The starting design is an antibody Fv modelled against a largely helical surface of a DUF982 domain-containing protein from the Rhizobium/Agrobacterium group. All structures and binding outcomes here are computational estimates, and none has been measured.

Target: MFRRYVRDYDLPLLGGDMDMCQKVFDIVCAQLHIEAGSELESRLAANIIQFYKQGFPSEPQLMIMARTVAIS

Starting design: VH: QVQLVQSGAEVKKPGSSVKVSCKASGYTFSSLSIEWVRQAPGQGLEWMGIIVPYRGTTDYNQRFKGRVTITADESTSTAYMELSSLRSEDTAVYYCARPEKDGFGAFELWGQGTLVTVSS VL: DIVMTQTPLSLSVTPGQPASISCRSSQSLVDRYGNILVHWYLQKPGQSPQLLIYEASKRASGVPDRFSGSGSGTDFTLKISRVEAEDVGVYYCMQFASGLTTFGQGTKLEIK

The two are predicted to dock like this:
């Protein structure tokens, strides 16, 4: 669950884009077989939040960035 | 033992809908995506969309413009692809596929395919 | 969307001879760590597609070592060092790098 990695002080920043971030998180975890509760899952979530905060990317941009980080 | 088994062939009239099933066995259904790919006779492969069964998260190829709906039923480990407003050019074999672990989205596991024939 | 363009679309090869299939993408498919998000499939006559090569160069389980893949950036190549009768079918490249997965048009390999 992506929401569990979002700190309360980041919630206002994400706003309505929480659904976009959740979608990207779900798809990447499923496509790459990232296990729930793993270090890789938490790292992916942290990176998605970071990418969003740095540039407010579109969903396709966020997808590419998230996939790239997950395979590293 | 790990497999994706699809429903049987269908013959449909233009303007109707078809719903193809893809039953997964031998792995944890909810944690992995199911993706749909079709192939018209004598043609190449065309990606249609994806579902993550756990949350029902979906994404679609915009070429289908809302005619495709992908769903999943965790209790039966079955994904479904419904294509509405069928046209003759929708005649194709429809495949479900699942990515390989550590394969970065490579489709290692494929269903056997479901022929959908749209004829007037 | 990333467009994957395969050449040739059809290939007729004498058994024992090499074959080469090219796939070109409209955008770079290499990440910052050198991972290449391109996969190759073989669809034998009357069968579902099967994974042949993943990440441009890694052979899937059970794939003979006469199959190899290479490439970077926008240009990717599948090579068969010695074509055998069982290699007949259509070869597809696929990209995983964008939000929309896309396939090349396919390359039909036949024995002459």
């Amino acid at each position: 669950m992506f929401r569990r990695y979002v700190r309360d002080y980041d919630l206002p920043l994400l706003g309505g884009d929480m659904d976009m971030c959740q979608k990207v998180f779900d798809i990447v975890c499923a496509q790459l077989h990232i296990e729930a509760g793993s270090e890789l899952e938490s790292r992916l979530a942290a990176n998605i939040i970071q990418f969003y905060k740095q540039g407010f990317p579109s969903e396709p941009q966020l997808m590419i960035m998230a996939r790239t980080v997950a395979i590293s | 033992q790990v497999q994706l088994v699809q429903s049987g062939a269908e013959v449909k009239k233009p303007g109707s809908s078809v719903k193809v099933s893809c039953k997964a066995s031998g792995y944890t259904f909810s944690s992995l995506s199911i993706e749909w790919v079709r192939q018209a006779p004598g043609q190449g492969l065309e990606w249609m969309g994806i579902i993550v069964p756990y949350r029902g998260t979906t994404d679609y190829n915009q070429r289908f413009k809302g005619r495709v709906t992908i769903t999943a039923d965790e209790s039966t480990s079955t994904a479904y692809m419904e294509l509405s407003s069928l046209r003759s050019e929708d005649t194709a074999v429809y495949y479900c596929a699942r990515p390989e672990k550590d394969g970065f989205g490579a489709f290692e596991l494929w269903g056997q395919g479901t022929l959908v024939t749209v004829s007037s | 969307d990333i467009v994957m363009t395969q050449t040739p679309l059809s290939l007729s090869v004498t058994p024992g001879q090499p074959a080469s299939i090219s796939c070109r993408s409209s955008q770079s498919l290499v990440d910052r760590y050198g991972n290449i998000l391109v996969h190759w499939y073989l669809q034998k006559p009357g069968q579902s597609p099967q994974l042949l090569i993943y990440e441009a160069s890694k052979r899937a389980s059970g794939v003979p070592d006469r199959f190899s893949g290479s490439g970077s950036g926008t240009d990717f190549t599948l090579k068969i060092s010695r074509v055998e009768a069982e290699d007949v079918g259509v070869y597809y490249c696929m990209q995983f790098a964008s939000g929309l997965t896309t396939f090349g048009q396919g390359t039909k390999l036949e024995i002459k």

Residues are numbered sequentially along each chain, not by an antibody scheme. Heavy-chain CDR-H2 lies along the target helix that carries Lys23, Asp26 and Ile27, forming salt bridges beside a patch of nonpolar packing. Further along, target Gln31 is met by both chains, and target His33 by CDR-H1 and CDR-H3. The light chain covers the target's C-terminal stretch, from Arg67 to Ser72. This design is the current lead as the trials begin.

The first trial is heavy-chain K101H, in CDR-H3, and our model suggests that it hinders recognition of the target. Lys101 rests against target His33 and shares a backbone hydrogen bond with it, whereas the histidine variant cannot be placed reliably. A flexible lysine may fit beside this target loop more easily than a shorter, rigid ring.

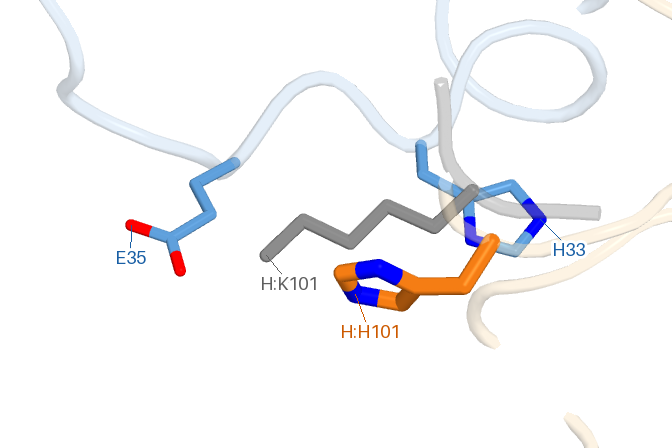
Heavy-chain K101H, with the old side chain in gray, the new one in orange, and target His33 and Glu35 in blue. These views use one predicted model apiece and draw its polar contacts as dashes; the text goes by what most predictions agree on, which may be fewer bonds.

Relative to the current lead, heavy-chain Y54K makes the antibody a better predicted binder. Neither tyrosine nor lysine keeps a consistent contact with the target from this CDR-H2 position, so direct contacts do not explain the gain. A longer-range effect of the added positive charge is one possibility. The mutation is carried forward.

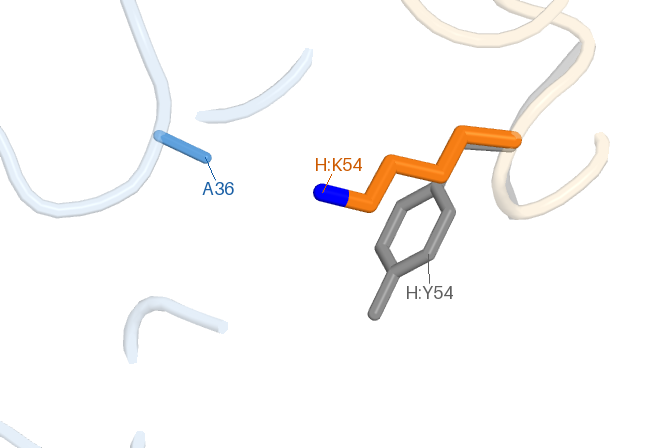
Heavy-chain Y54K, shown with target Ala36.

If light-chain Y33F is made, the antibody is expected to bind about equally well. In the current lead, this CDR-L1 tyrosine lies against target Thr68 and Ser72, while phenylalanine retains only Ser72. The hydroxyl and the extra contact appear to contribute little, and the tyrosine stays.

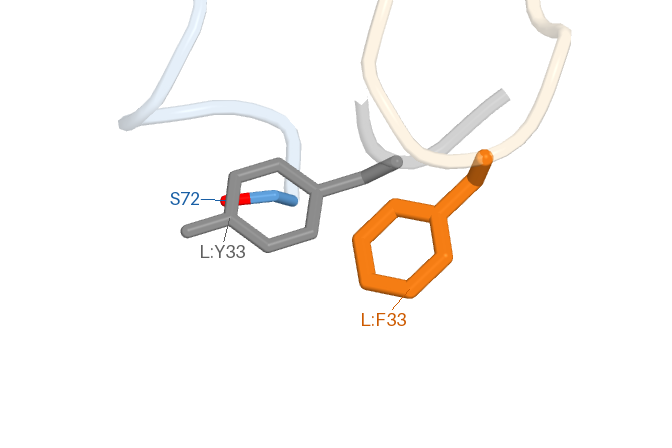
Light-chain Y33F beside target Ser72, with the old binder laid onto the new pose.

The next trial, heavy-chain F104L, gives a computed gain in affinity. Phe104 in CDR-H3 touches target Leu32 and Ile71, and leucine touches only Ile71. A smaller hydrophobic side chain may settle more comfortably here, although the contacts alone do not show why. Leu104 joins Lys54 in the current lead.

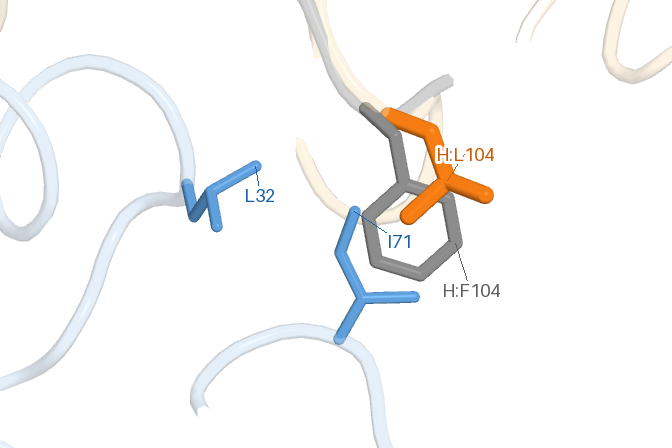
Heavy-chain F104L, shown with target Leu32 and Ile71.

Grafting heavy-chain D59P onto the current lead greatly loosens its predicted grip. Asp59 in CDR-H2 packs against target Lys23 and forms a salt bridge with it, though it also sits near the like charge of target Glu59. With proline, no dependable binding arrangement emerges. Any relief from repulsion is probably outweighed by losing the salt bridge or constraining the backbone, and Asp59 is retained.

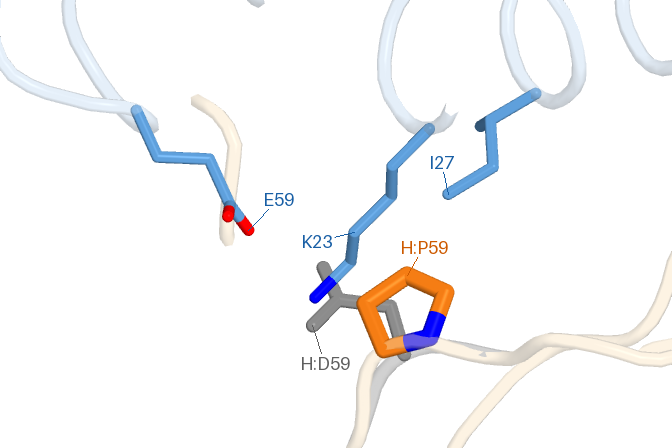
Heavy-chain D59P laid onto the earlier design's pose, with target Lys23, Ile27 and Glu59.

Swapping in light-chain S98D is predicted to leave a much weaker binder. In the current lead, Ser98 of CDR-L3 shares a backbone hydrogen bond with target Arg67. Aspartate might seem a natural partner for arginine, yet it only grazes target Arg67 and Ile64, and the bond is gone. The loop may need a small residue here to hold that geometry, so the serine remains.

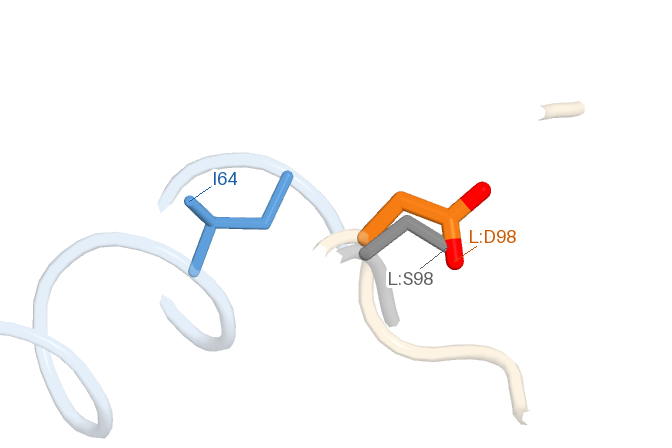
Light-chain S98D, shown with target Ile64.

For heavy-chain L32D, our model suggests sharply poorer recognition. This CDR-H1 leucine leans on target His33. Aspartate replaces that packing with a hydrogen bond, and a backbone hydrogen bond also appears between heavy-chain Thr58 and target Lys23. The new bonds apparently cannot repay the loss of nonpolar contact and the cost of drawing a carboxylate out of water. The mutation is dropped.

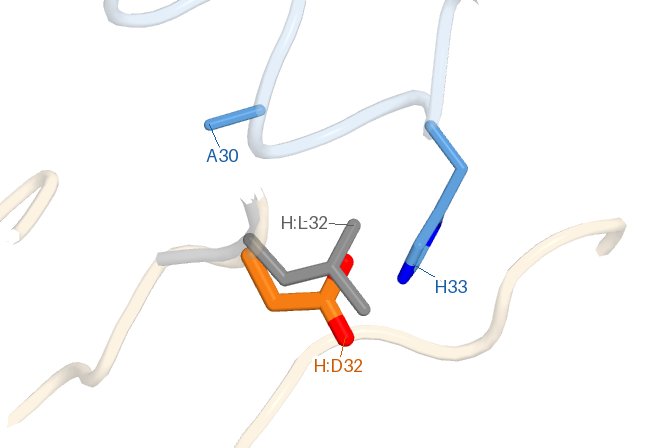
Heavy-chain L32D, shown with target Ala30 and His33.

Compared with the current lead, heavy-chain T57S makes a far poorer binder in the model. Thr57 in CDR-H2 nestles against target Lys23, Asp26 and Ile27 and hydrogen-bonds to Asp26. Serine keeps a hydroxyl, yet the variant has no clear position on the target. Threonine's extra methyl group probably both fills space and orients the hydroxyl, and Thr57 is kept.

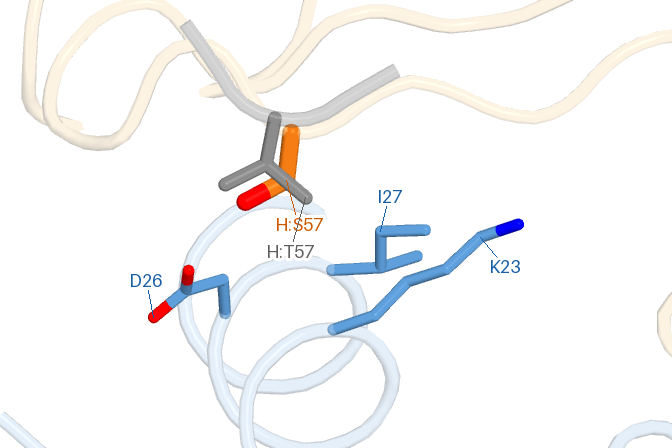
Heavy-chain T57S laid onto the earlier design's pose, with target Lys23, Asp26 and Ile27.

If light-chain N35E is made, the antibody is predicted to bind worse. Asn35 in CDR-L1 touches target Ile71, whereas glutamate finds no lasting partner, and light-chain Asp31 also loses its contact with target Thr68. A longer, charged side chain may suit the nonpolar isoleucine poorly and unsettle the loop. The current lead is unchanged.

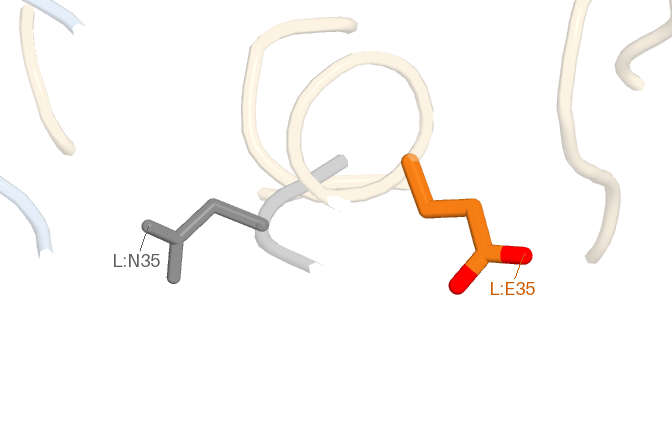
Light-chain N35E, with the old binder laid onto the new pose and no target residue close enough to draw.

Variant heavy-chain R55Y shows a large loss in computed affinity. Arg55 reaches from CDR-H2 to lie against target Gln22 and form a salt bridge with target Asp26. The tyrosine variant yields no trustworthy model of the complex, plausibly because a neutral ring cannot replace that charge pairing. The arginine stays.

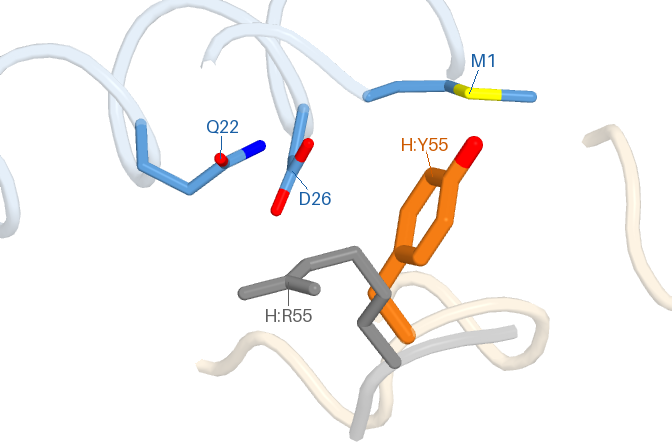
Heavy-chain R55Y, shown with target Met1, Gln22 and Asp26.

Introducing heavy-chain S33I into the current lead severely loosens its modelled grip. Ser33 in CDR-H1 only brushes target Ala30 and Gln31, which could suggest room for more packing. With isoleucine, however, the antibody's placement becomes uncertain. The space is probably too tight for a bulky, branched side chain, and the mutation is set aside.

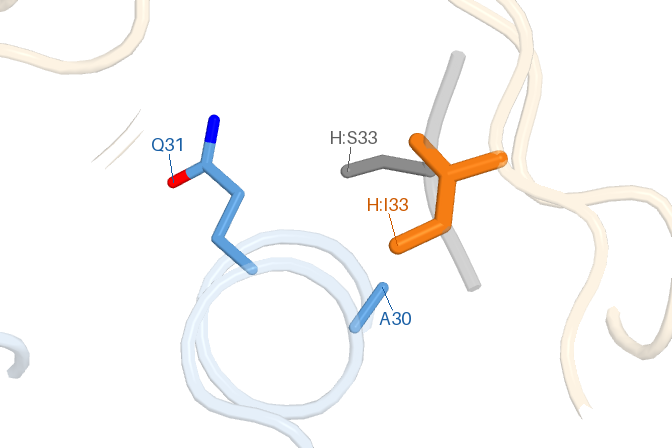
Heavy-chain S33I, shown with target Ala30 and Gln31.

Swapping in light-chain S98W is expected to weaken binding. Tryptophan gains packing against target Ile64, and the backbone hydrogen bond to target Arg67 passes from position 98 to light-chain Gly99. This may be partial compensation, since the loss is smaller than with aspartate. Both replacements are consistent with a preference for the compact serine, which is retained.

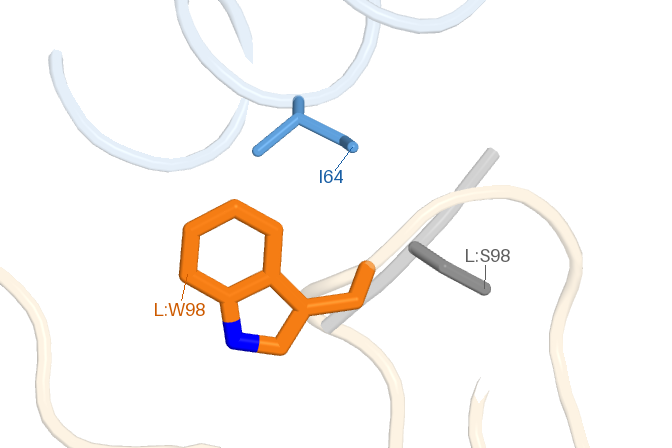
Light-chain S98W, shown with target Ile64.

Our model suggests that heavy-chain P99H hinders recognition. Like the CDR-H3 proline, histidine contacts target Gln31 and shares a backbone hydrogen bond with target His33. Nearby, heavy-chain Glu100 gains a backbone bond to that same target histidine, while heavy-chain Leu32 loses its packing against it. That lost packing, or the loss of proline's rigidity, may account for the result. Pro99 remains.

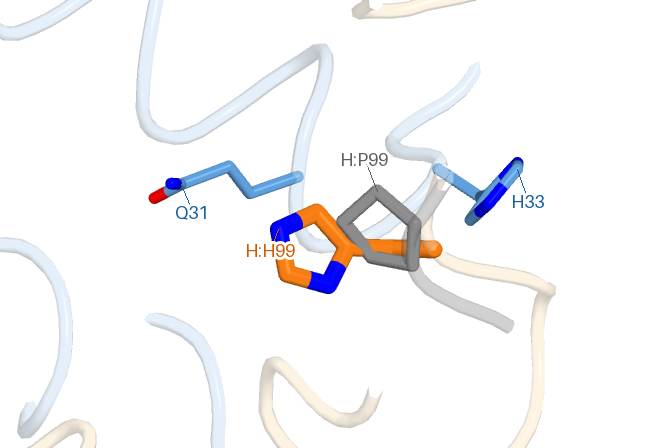
Heavy-chain P99H, shown with target Gln31 and His33.

Relative to the current lead, light-chain F96L makes a poorer predicted binder. Phe96 in CDR-L3 spans target Gln31, Leu32 and Arg67, linking two helical segments. Leucine touches only Arg67, with which it also shares a backbone hydrogen bond. The broad ring seems necessary to reach both segments, and it is kept.

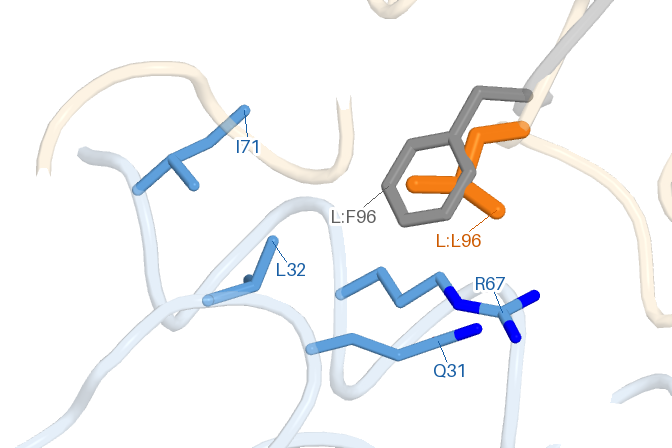
Light-chain F96L, shown with target Gln31, Leu32, Arg67 and Ile71.

If heavy-chain E35L is made, the antibody is expected to bind far worse. This CDR-H1 glutamate hydrogen-bonds to target Gln31, and the leucine variant finds no convincing way to sit on the target. A hydrocarbon side chain would likely leave the glutamine without its polar partner. The mutation is not carried forward.

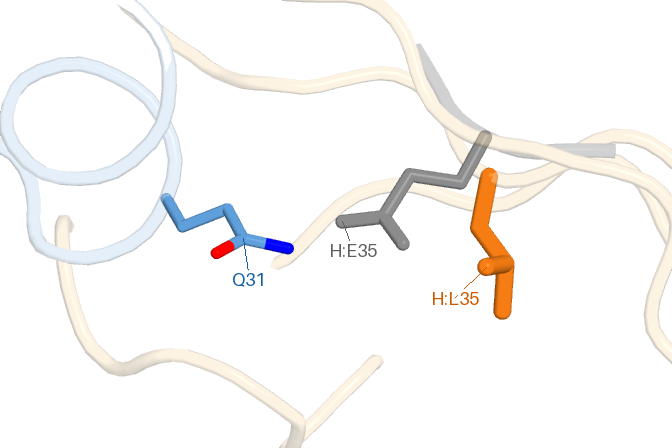
Heavy-chain E35L laid onto the earlier design's pose, with target Gln31.

Variant light-chain G99S shows a large gain in computed affinity. Gly99 in CDR-L3 only skims target Met63, Ile64 and Arg67, whereas serine packs against target Pro60 and Met63. Elsewhere, heavy-chain Thr58 gains a backbone hydrogen bond to target Lys23, though that bond also appears with heavy-chain L32D and so cannot ensure a gain. Serine probably fills a small gap and steadies the loop. It enters the current lead.

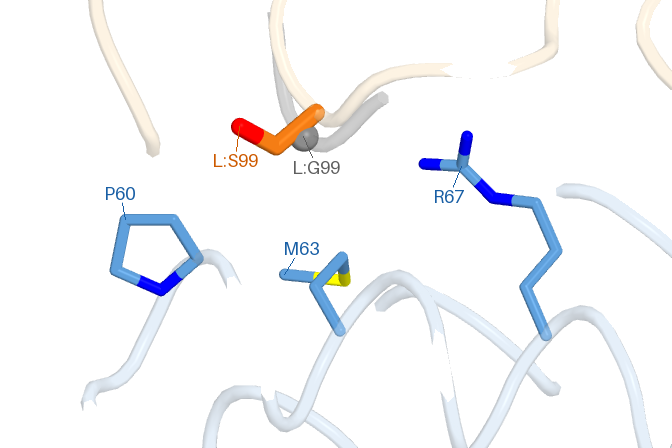
Light-chain G99S, shown with target Pro60, Met63 and Arg67.

Grafting heavy-chain S31R onto the current lead leaves its predicted grip essentially unchanged. Ser31 in CDR-H1 makes only glancing contact with target Ala30, while the longer arginine reaches target Ala36. The new contact may be worth no more than the cost of restraining a flexible side chain, and the serine stays.

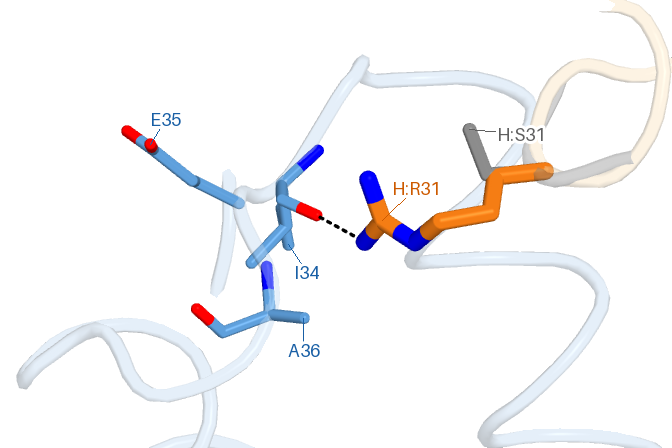
Heavy-chain S31R, shown with target Ile34, Glu35 and Ala36.

The best design of the series carries heavy-chain Y54K and F104L together with light-chain G99S. It is predicted to bind far better than the starting design, and its interface is modelled with confidence.

Final design: VH: QVQLVQSGAEVKKPGSSVKVSCKASGYTFSSLSIEWVRQAPGQGLEWMGIIVPKRGTTDYNQRFKGRVTITADESTSTAYMELSSLRSEDTAVYYCARPEKDGLGAFELWGQGTLVTVSS VL: DIVMTQTPLSLSVTPGQPASISCRSSQSLVDRYGNILVHWYLQKPGQSPQLLIYEASKRASGVPDRFSGSGSGTDFTLKISRVEAEDVGVYYCMQFASSLTTFGQGTKLEIK

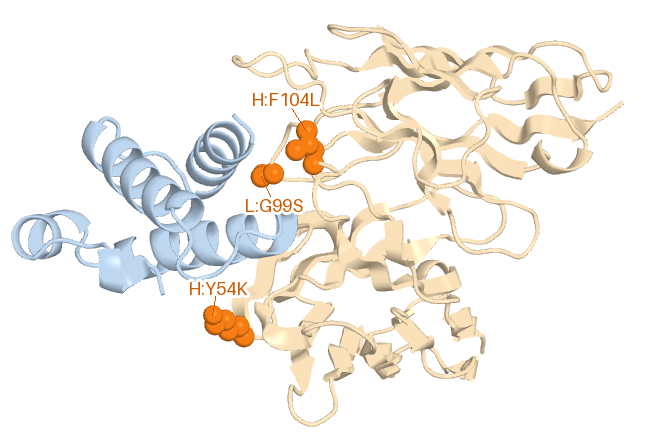
The whole final complex, with the target in pale blue, the binder in pale orange and the side chains that differ from the start as orange spheres.

Against this target, the predictions favor a heavy chain that closely matches the helix running from target Gln22 to Leu32. Heavy-chain Arg55 and Asp59 supply opposite charges for target Asp26 and Lys23, heavy-chain Thr57 supplies both a hydroxyl and a methyl group, and heavy-chain Glu35 gives target Gln31 a polar partner. Around target His33, they favor heavy-chain Leu32 for nonpolar packing, with Pro99 and Lys101 in CDR-H3. Leucine is preferred to phenylalanine at heavy-chain 104, and lysine to tyrosine at heavy-chain 54, the latter without a direct contact to explain it.

On the light chain, the predictions favor an aromatic ring at 96 to span the target's helices, small serines at 98 and 99, and a neutral asparagine at 35 beside target Ile71. Light-chain 33 and heavy-chain 31 tolerate the replacements tried. The changes to avoid are breaking the salt bridges, adding bulk at heavy-chain 33 or light-chain 98, and placing acidic side chains at heavy-chain 32 or light-chain 35 and 98, even where a new hydrogen bond or charge pair looks within reach.